User: How does this starting nanobody sit on its target, a thiol-disulfide isomerase/thioredoxin from Burkholderiales?

Target: MPASEPLLIACLCAAWCGTCREYEPLFDSLRSEHPGARFAWVDIEDNDEVLGPIDVENFPTLLIARGDTPLFFGTVMPHLQTLARLVQSAVDGNLPGVREAGLEGMPARIRALPSDGL

Nanobody: DVQLVESGGGLVQPGGSLRLSCAASGRPISKSVMGWFRQAPGKAREFVVAISRRGYIIDAVSLEGRFTISRDNAKNTVYLQINSLRPEDTAVYYCASIVRTGWFEPYDPDDYDYWGQGTLVTVSS

Here is the predicted structure of the unmutated complex.
Amino acid sequence: MPASEPLLIACLCAAWCGTCREYEPLFDSLRSEHPGARFAWVDIEDNDEVLGPIDVENFPTLLIARGDTPLFFGTVMPHLQTLARLVQSAVDGNLPGVREAGLEGMPARIRALPSDGL
Amino acid sequence: DVQLVESGGGLVQPGGSLRLSCAASGRPISKSVMGWFRQAPGKAREFVVAISRRGYIIDAVSLEGRFTISRDNAKNTVYLQINSLRPEDTAVYYCASIVRTGWFEPYDPDDYDYWGQGTLVTVSS
Repeated sequence: MPASEPLLIACLCAAWCGTCREYEPLFDSLRSEHPGARFAWVDIEDNDEVLGPIDVENFPTLLIARGDTPLFFGTVMPHLQTLARLVQSAVDGNLPGVREAGLEGMPARIRALPSDGL
Repeated sequence: DVQLVESGGGLVQPGGSLRLSCAASGRPISKSVMGWFRQAPGKAREFVVAISRRGYIIDAVSLEGRFTISRDNAKNTVYLQINSLRPEDTAVYYCASIVRTGWFEPYDPDDYDYWGQGTLVTVSS
């Protein structure tokens, strides 16, 4: 029943990554500004099942999806303005989408993670 | 309790290669971050390389890829392959592990929970 497909903003990171450590509070600061979107912080050392066939080589890596459709997938600079601009573009329907093989199930696997923060 | 025992140190010629082993007990290495450090005489302990629980490699850029970490989870053993040995590589080499959760800095020896006794590598001048 997709009256509107939910927007997912997921950051793939690891506890040993210093850039991720700096990014997490910036990522969290946008959560309250977009209550209709789901923000997920995913530690891939604990949740590698979300990756499926994808090998994430660099962190932070951001996934933005609407429903099950990936809109953005890639390594990002840890800047609040960059993230805010990407999220707003996704909200506005201005991201062109991604067709990288292997991403198809990643949004659903992330949504299925046992977390109160999802 | 976790124990780490290094072996494979010895005297080598410049340009040679050496493989160190770190035999672990008390906890699977696949559930730990495993790292190698070294300490030259009179120097501070220096980070060499680490491997995350999922196998991501974190290395010291200054060592230019001459140091390669690997592991054998079935033998609960971590290895350090040292290539193109130089006299400045002379040091005691230590295996270490992080078993705690939360944020950590793999380069910082103070973030490691368990340490081996070390194995001496001497590169003749």

Model: Every structure and outcome here reflects a computer prediction, not a laboratory measurement. Numbering runs sequentially along each chain, without an antibody scheme.

Binder S52, Y56 and I58 in CDR2, with F104 and P106 in CDR3, surround target W16. Binder R53, R54 and E105 form salt bridges with target D46, D48 and R21, respectively. Binder W103 rests against target A15, C20, R21, E24 and W41.

User: Explain what R53K+F104I does to the nanobody's binding.

Model: It enhances predicted binding and becomes the working design. Like arginine, K53 bridges to target D46 and hydrogen-bonds through its backbone to target E45. I104 keeps the backbone bond to target A15 and the contact with W16, but loses the packing against A15. These contacts don't explain the gain.

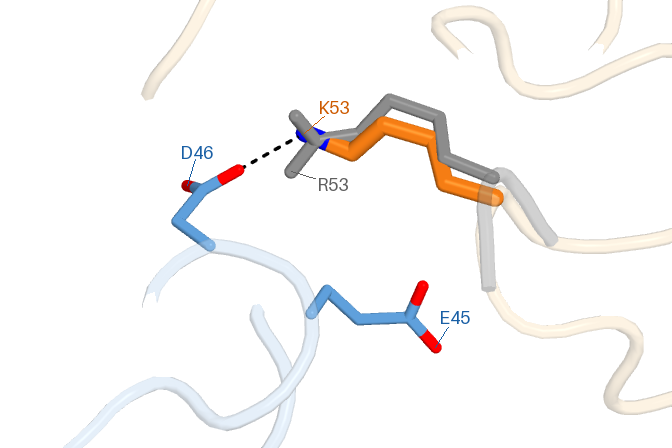
R53K beside target E45 and D46, with the old side chain gray, the new one orange and target residues blue. Here and below, any dashes link polar atoms that lie close in one sampled model; the text follows the consensus of the predictions, so the two can differ.

User: Is Y56F+W103K harmful or helpful to the complex?

Model: Very harmful in the prediction, which finds no reliable pose. F56 lacks the hydroxyl that can bond to target V56's backbone, while K103 replaces a broad ring with a positive charge near target R21. Either could be responsible.

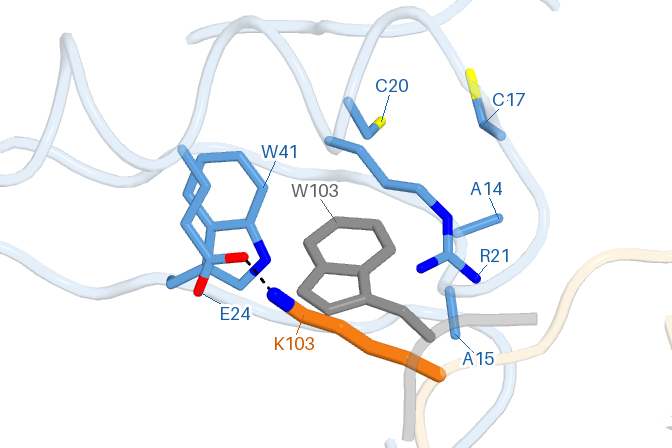
W103K with target A15, C20, R21, E24 and W41.

User: How would you characterise the impact of S32Y+K53R+W103R+I104G on the bound state?

Model: The modelled bound state is greatly destabilised, with no dependable placement. Binder S32 in CDR1 has no steady contact, and R53 is the starting residue. Suspicion falls on losing W103's ring and I104's contact with target W16.

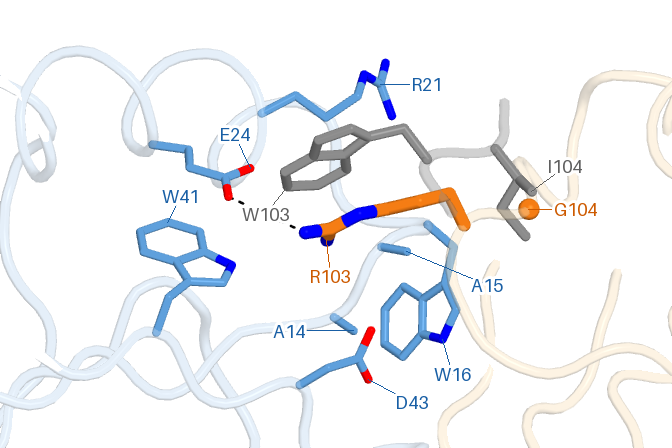
W103R and I104G with target A15, W16, R21 and E24.

User: Does R54I+Y56D improve binding, or is it a liability?

Model: It's a major predicted liability, leaving the pose uncertain. I54 cannot bridge to target D48, and D56 puts a short acid where a ring covers target W16, I44 and F59. That hydrophobic patch probably suits a charge poorly.

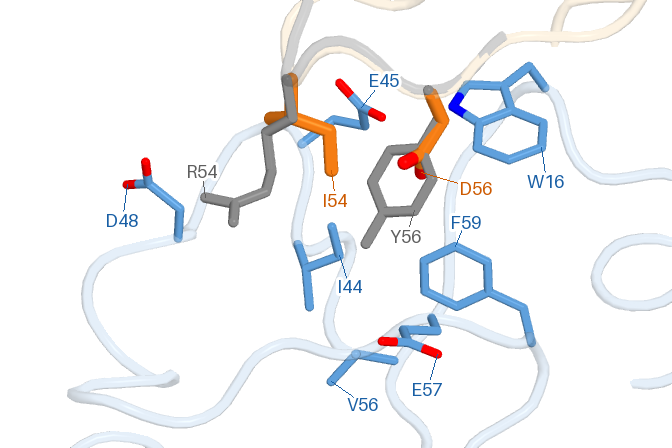
Y56D and R54I, laid onto the earlier pose, with target W16, I44, D48 and F59.

User: Explain what S52D+I104H does to binding.

Model: It severely impairs predicted binding, and no clear pose emerges. Binder S52 hydrogen-bonds to target E45, which aspartate might repel. H104 also brings a polar ring to a hydrophobic contact with target W16.

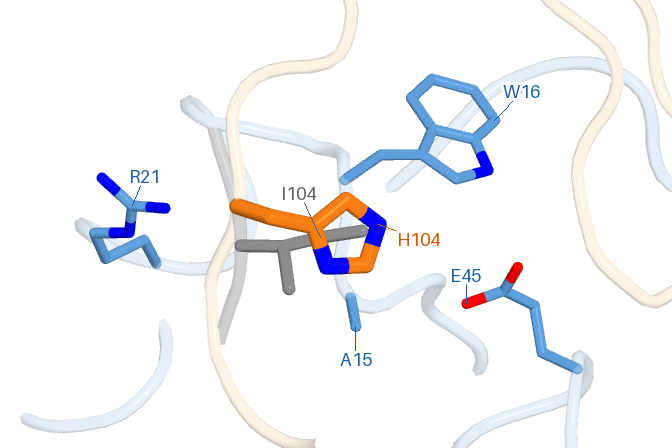
I104H with target A15 and W16.

User: Is R54M+W103K harmful or helpful?

Model: Very harmful, as modelled, with no convincing placement. M54 gives up the charge that pairs with target D48. K103 again removes the binder's widely contacting tryptophan, a plausible but unisolated cause.

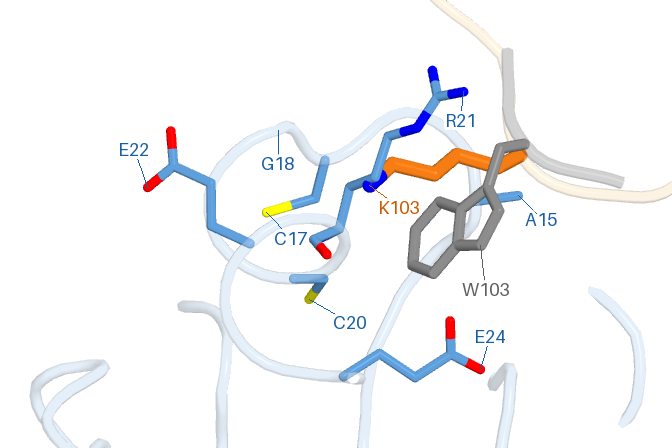
W103K, laid onto the earlier pose, with target C20, R21 and E24.

User: How does V33I+W103Y+I104F+P106V affect the bound state?

Model: It is predicted to be greatly destabilised, its pose unresolved. Tyrosine may not reproduce W103's packing and hydrogen bond to target E24. However, positions 104 and 106, both against target W16, change too, as does V33 in CDR1, which lacks steady contact.

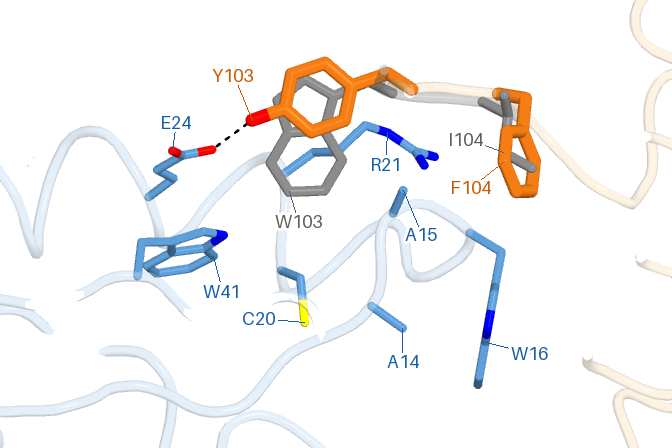
W103Y and I104F with target A15, W16, E24 and W41.

User: Does R54K+I58W+I104W+P106M improve binding, or is it a liability?

Model: It's a severe computed liability, without a trustworthy pose. K54 retains the positive charge, but the other substitutions all enlarge side chains around target W16 and may crowd it.

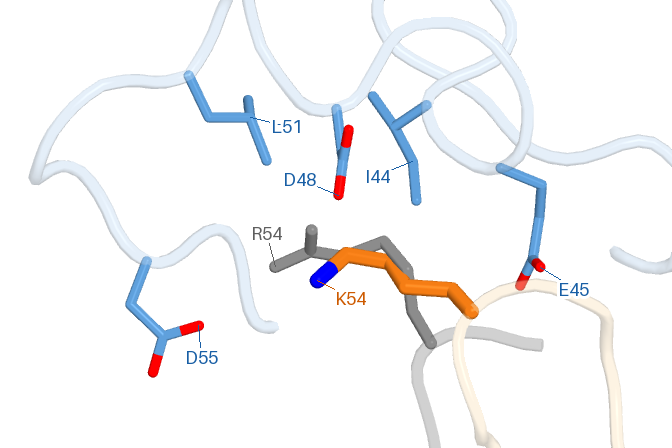
R54K with target I44, E45 and D48.

User: Explain what V33F+K53R+R54L+P106Y does to binding.

Model: It enhances predicted binding and becomes the working design. F33 gains a contact with target W16, and Y106 maintains one. R53 keeps the bridge to target D46. L54 loses the bridge to target D48 but still lies against I44, E45 and D48, so that charge appears dispensable here. Aromatic enclosure of target W16 may explain the gain, though no substitution is isolated.

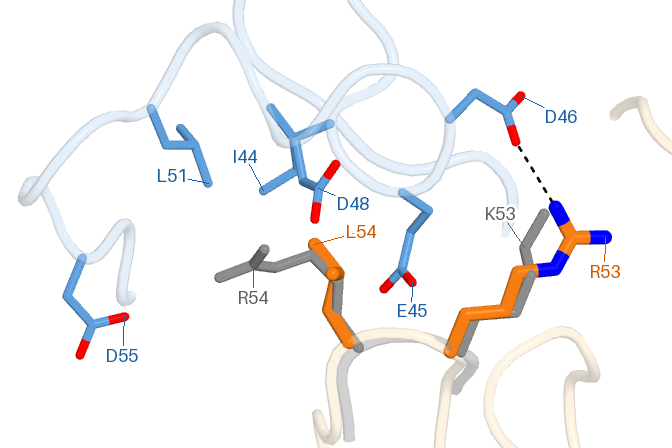
R54L and K53R with target I44, E45, D46 and D48.

User: Is F33W+R53G harmful or helpful?

Model: Harmful, by prediction. W33 still touches target W16, and binder I104 gains packing against target A15. G53 keeps the backbone bond to target E45 but loses the packing there and the bridge to D46, which is the likelier cost.

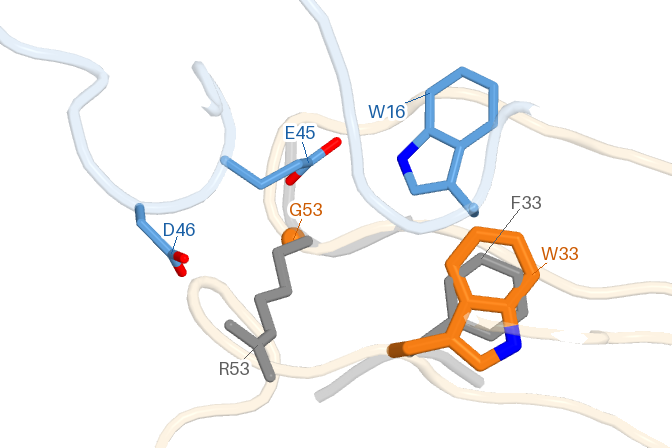
R53G and F33W with target W16, E45 and D46.

User: How would you characterise the impact of S52R+R53Y+Y56G+Y106K?

Model: The computed bound state is strongly destabilised, with no settled pose. The variant replaces the side chains that bond to target E45, D46 and V56, and strips two rings from around target W16. Any of these losses could matter.

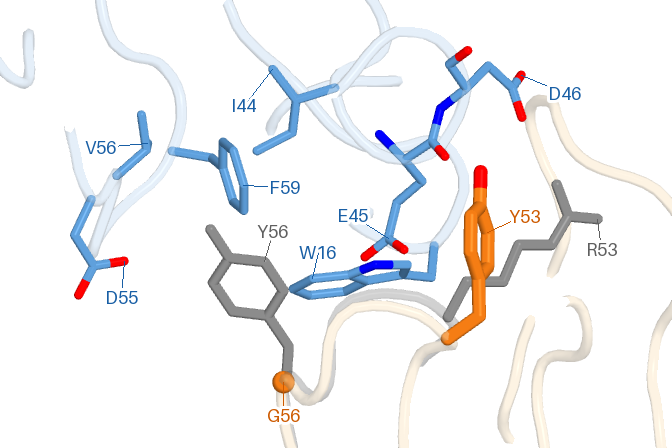
Y56G and R53Y, laid onto the earlier pose, with target W16, D46 and V56.

User: Does I29V+I58E+E105D+D108N improve binding, or is it a liability?

Model: It improves predicted binding and becomes the working design. E58 still lies against target W16, while the shorter D105 loses the bridge to target R21. Binder positions 29 in CDR1 and 108 in CDR3 make no steady contact before or after. The contacts leave this gain unexplained.

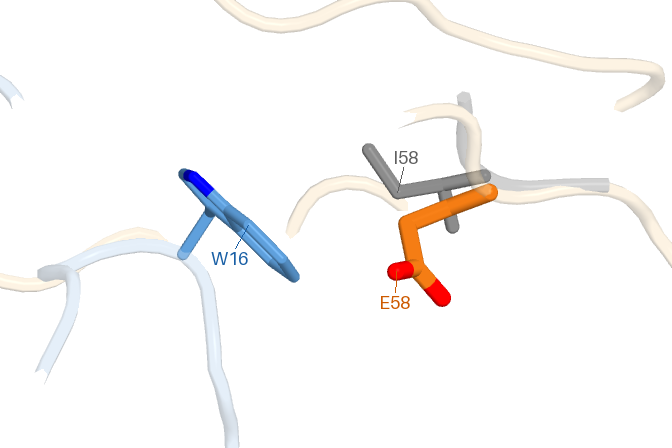
I58E beside target W16.

User: Explain what L54G+E58I+G102D+W103Y does to binding.

Model: It sharply impairs expected binding, leaving no reliable pose. G54 has no side chain to cover target I44, and binder W103 is replaced again. I58 restores the starting residue, while D102 adds an acid where CDR3's glycine only grazes target A15. Their effects can't be separated.

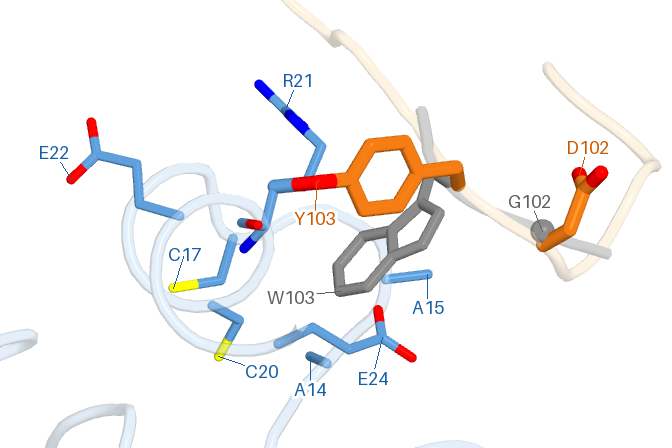
W103Y and G102D with target A15, R21 and E24.

User: Is F33M+S52E+L54A+I104V harmful or helpful?

Model: Very harmful in the prediction, and the nanobody sits differently. These positions leave the patch around target W16 and E45. M33 meets target T75, E52 meets target G74 and T75, A54 meets target F73, and V104 meets target N58 and F59. Repulsion between binder E52 and target E45 may disfavor the original pose, as may reduced hydrophobic packing.

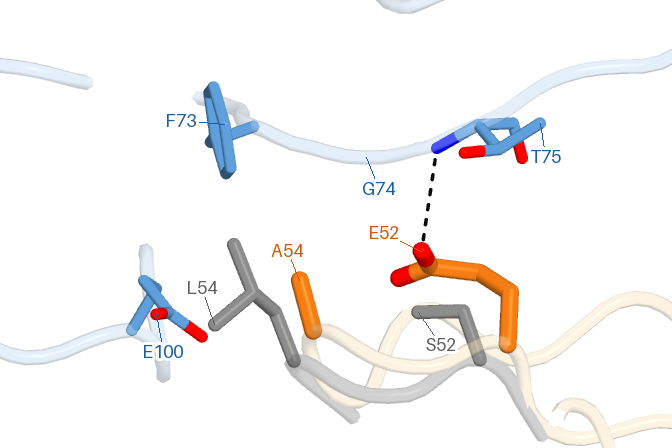
L54A and S52E with target F73, G74 and T75, the old binder laid onto the new pose.

User: How does F33V+E58I+G102I+I104M affect the bound state?

Model: It is heavily destabilised, as modelled, and its placement is unclear. Positions 33, 58 and 104 all touch target W16, so its enclosure may suffer. I102 may also be too bulky beside target A15.

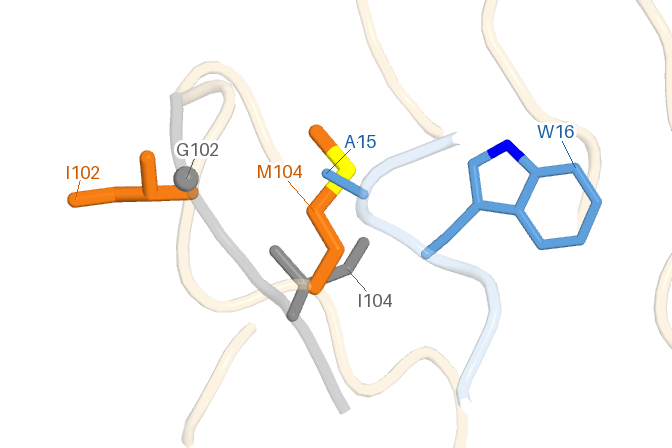
I104M and G102I, laid onto the earlier pose, with target A15 and W16.

User: Does F33V+L54R+I104F+Y106P improve binding, or is it a liability?

Model: It's a large predicted liability, with no credible pose. All four restore starting residues, so their suitability seems to depend on the surrounding sequence. The working design may rely on the F33 and Y106 rings against target W16.

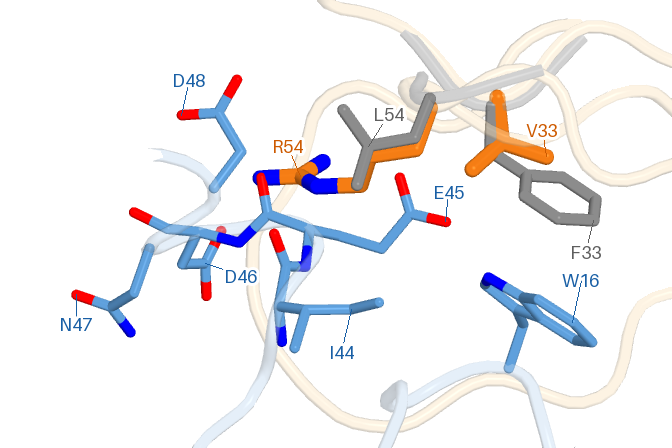
L54R and F33V, laid onto the earlier pose, with target W16, I44 and D48.

User: Explain what F33G+G102L does to binding.

Model: It greatly impairs predicted binding, and the pose is unresolved. G33 removes a ring from target W16, while L102 may crowd target A15 or restrict the binder's loop.

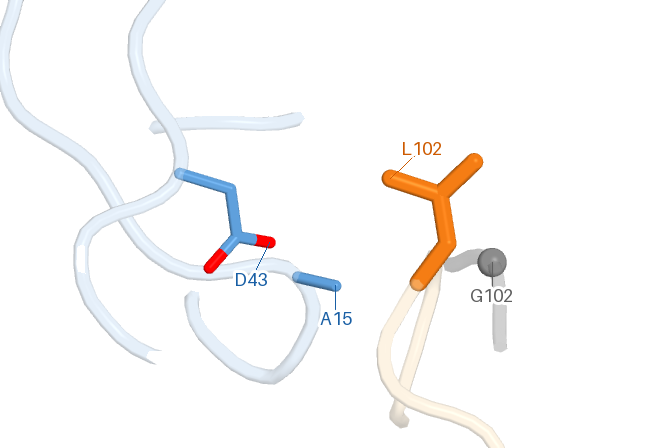
G102L, laid onto the earlier pose, with target A15 and D43.

User: Which design is best overall?

Model: The working design carrying I29V+V33F+R54L+I58E+F104I+E105D+P106Y+D108N. It is predicted to bind far better than the start, with a confidently modelled interface.

Sequence: DVQLVESGGGLVQPGGSLRLSCAASGRPVSKSFMGWFRQAPGKAREFVVAISRLGYIEDAVSLEGRFTISRDNAKNTVYLQINSLRPEDTAVYYCASIVRTGWIDYYNPDDYDYWGQGTLVTVSS

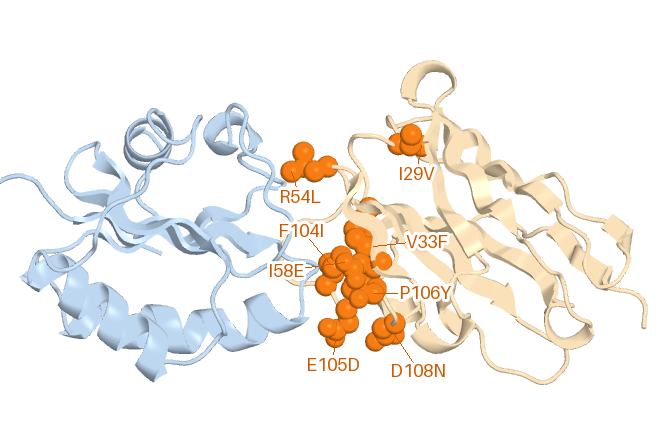
The final complex, with the target pale blue, the binder pale orange and side chains that differ from the start as orange spheres.

User: What does this target want from a binder?

Model: The predictions favor enclosing target W16 with aromatic rings at binder positions 33, 56 and 106, supported by I104. Against target I44, E45, D46 and D48, they favor a small hydrogen-bonding serine at binder position 52, arginine or lysine at 53, and a packing side chain such as leucine at 54. Binder W103 covers the patch around target R21 and W41, and every variant replacing it fares far worse. Salt bridges to target D48 and R21 appear optional.

The predictions disfavor variants with charge at binder position 52, glycine at 53, or replacements for Y56 or G102. Because the substitutions always come in groups, each of these preferences remains an inference.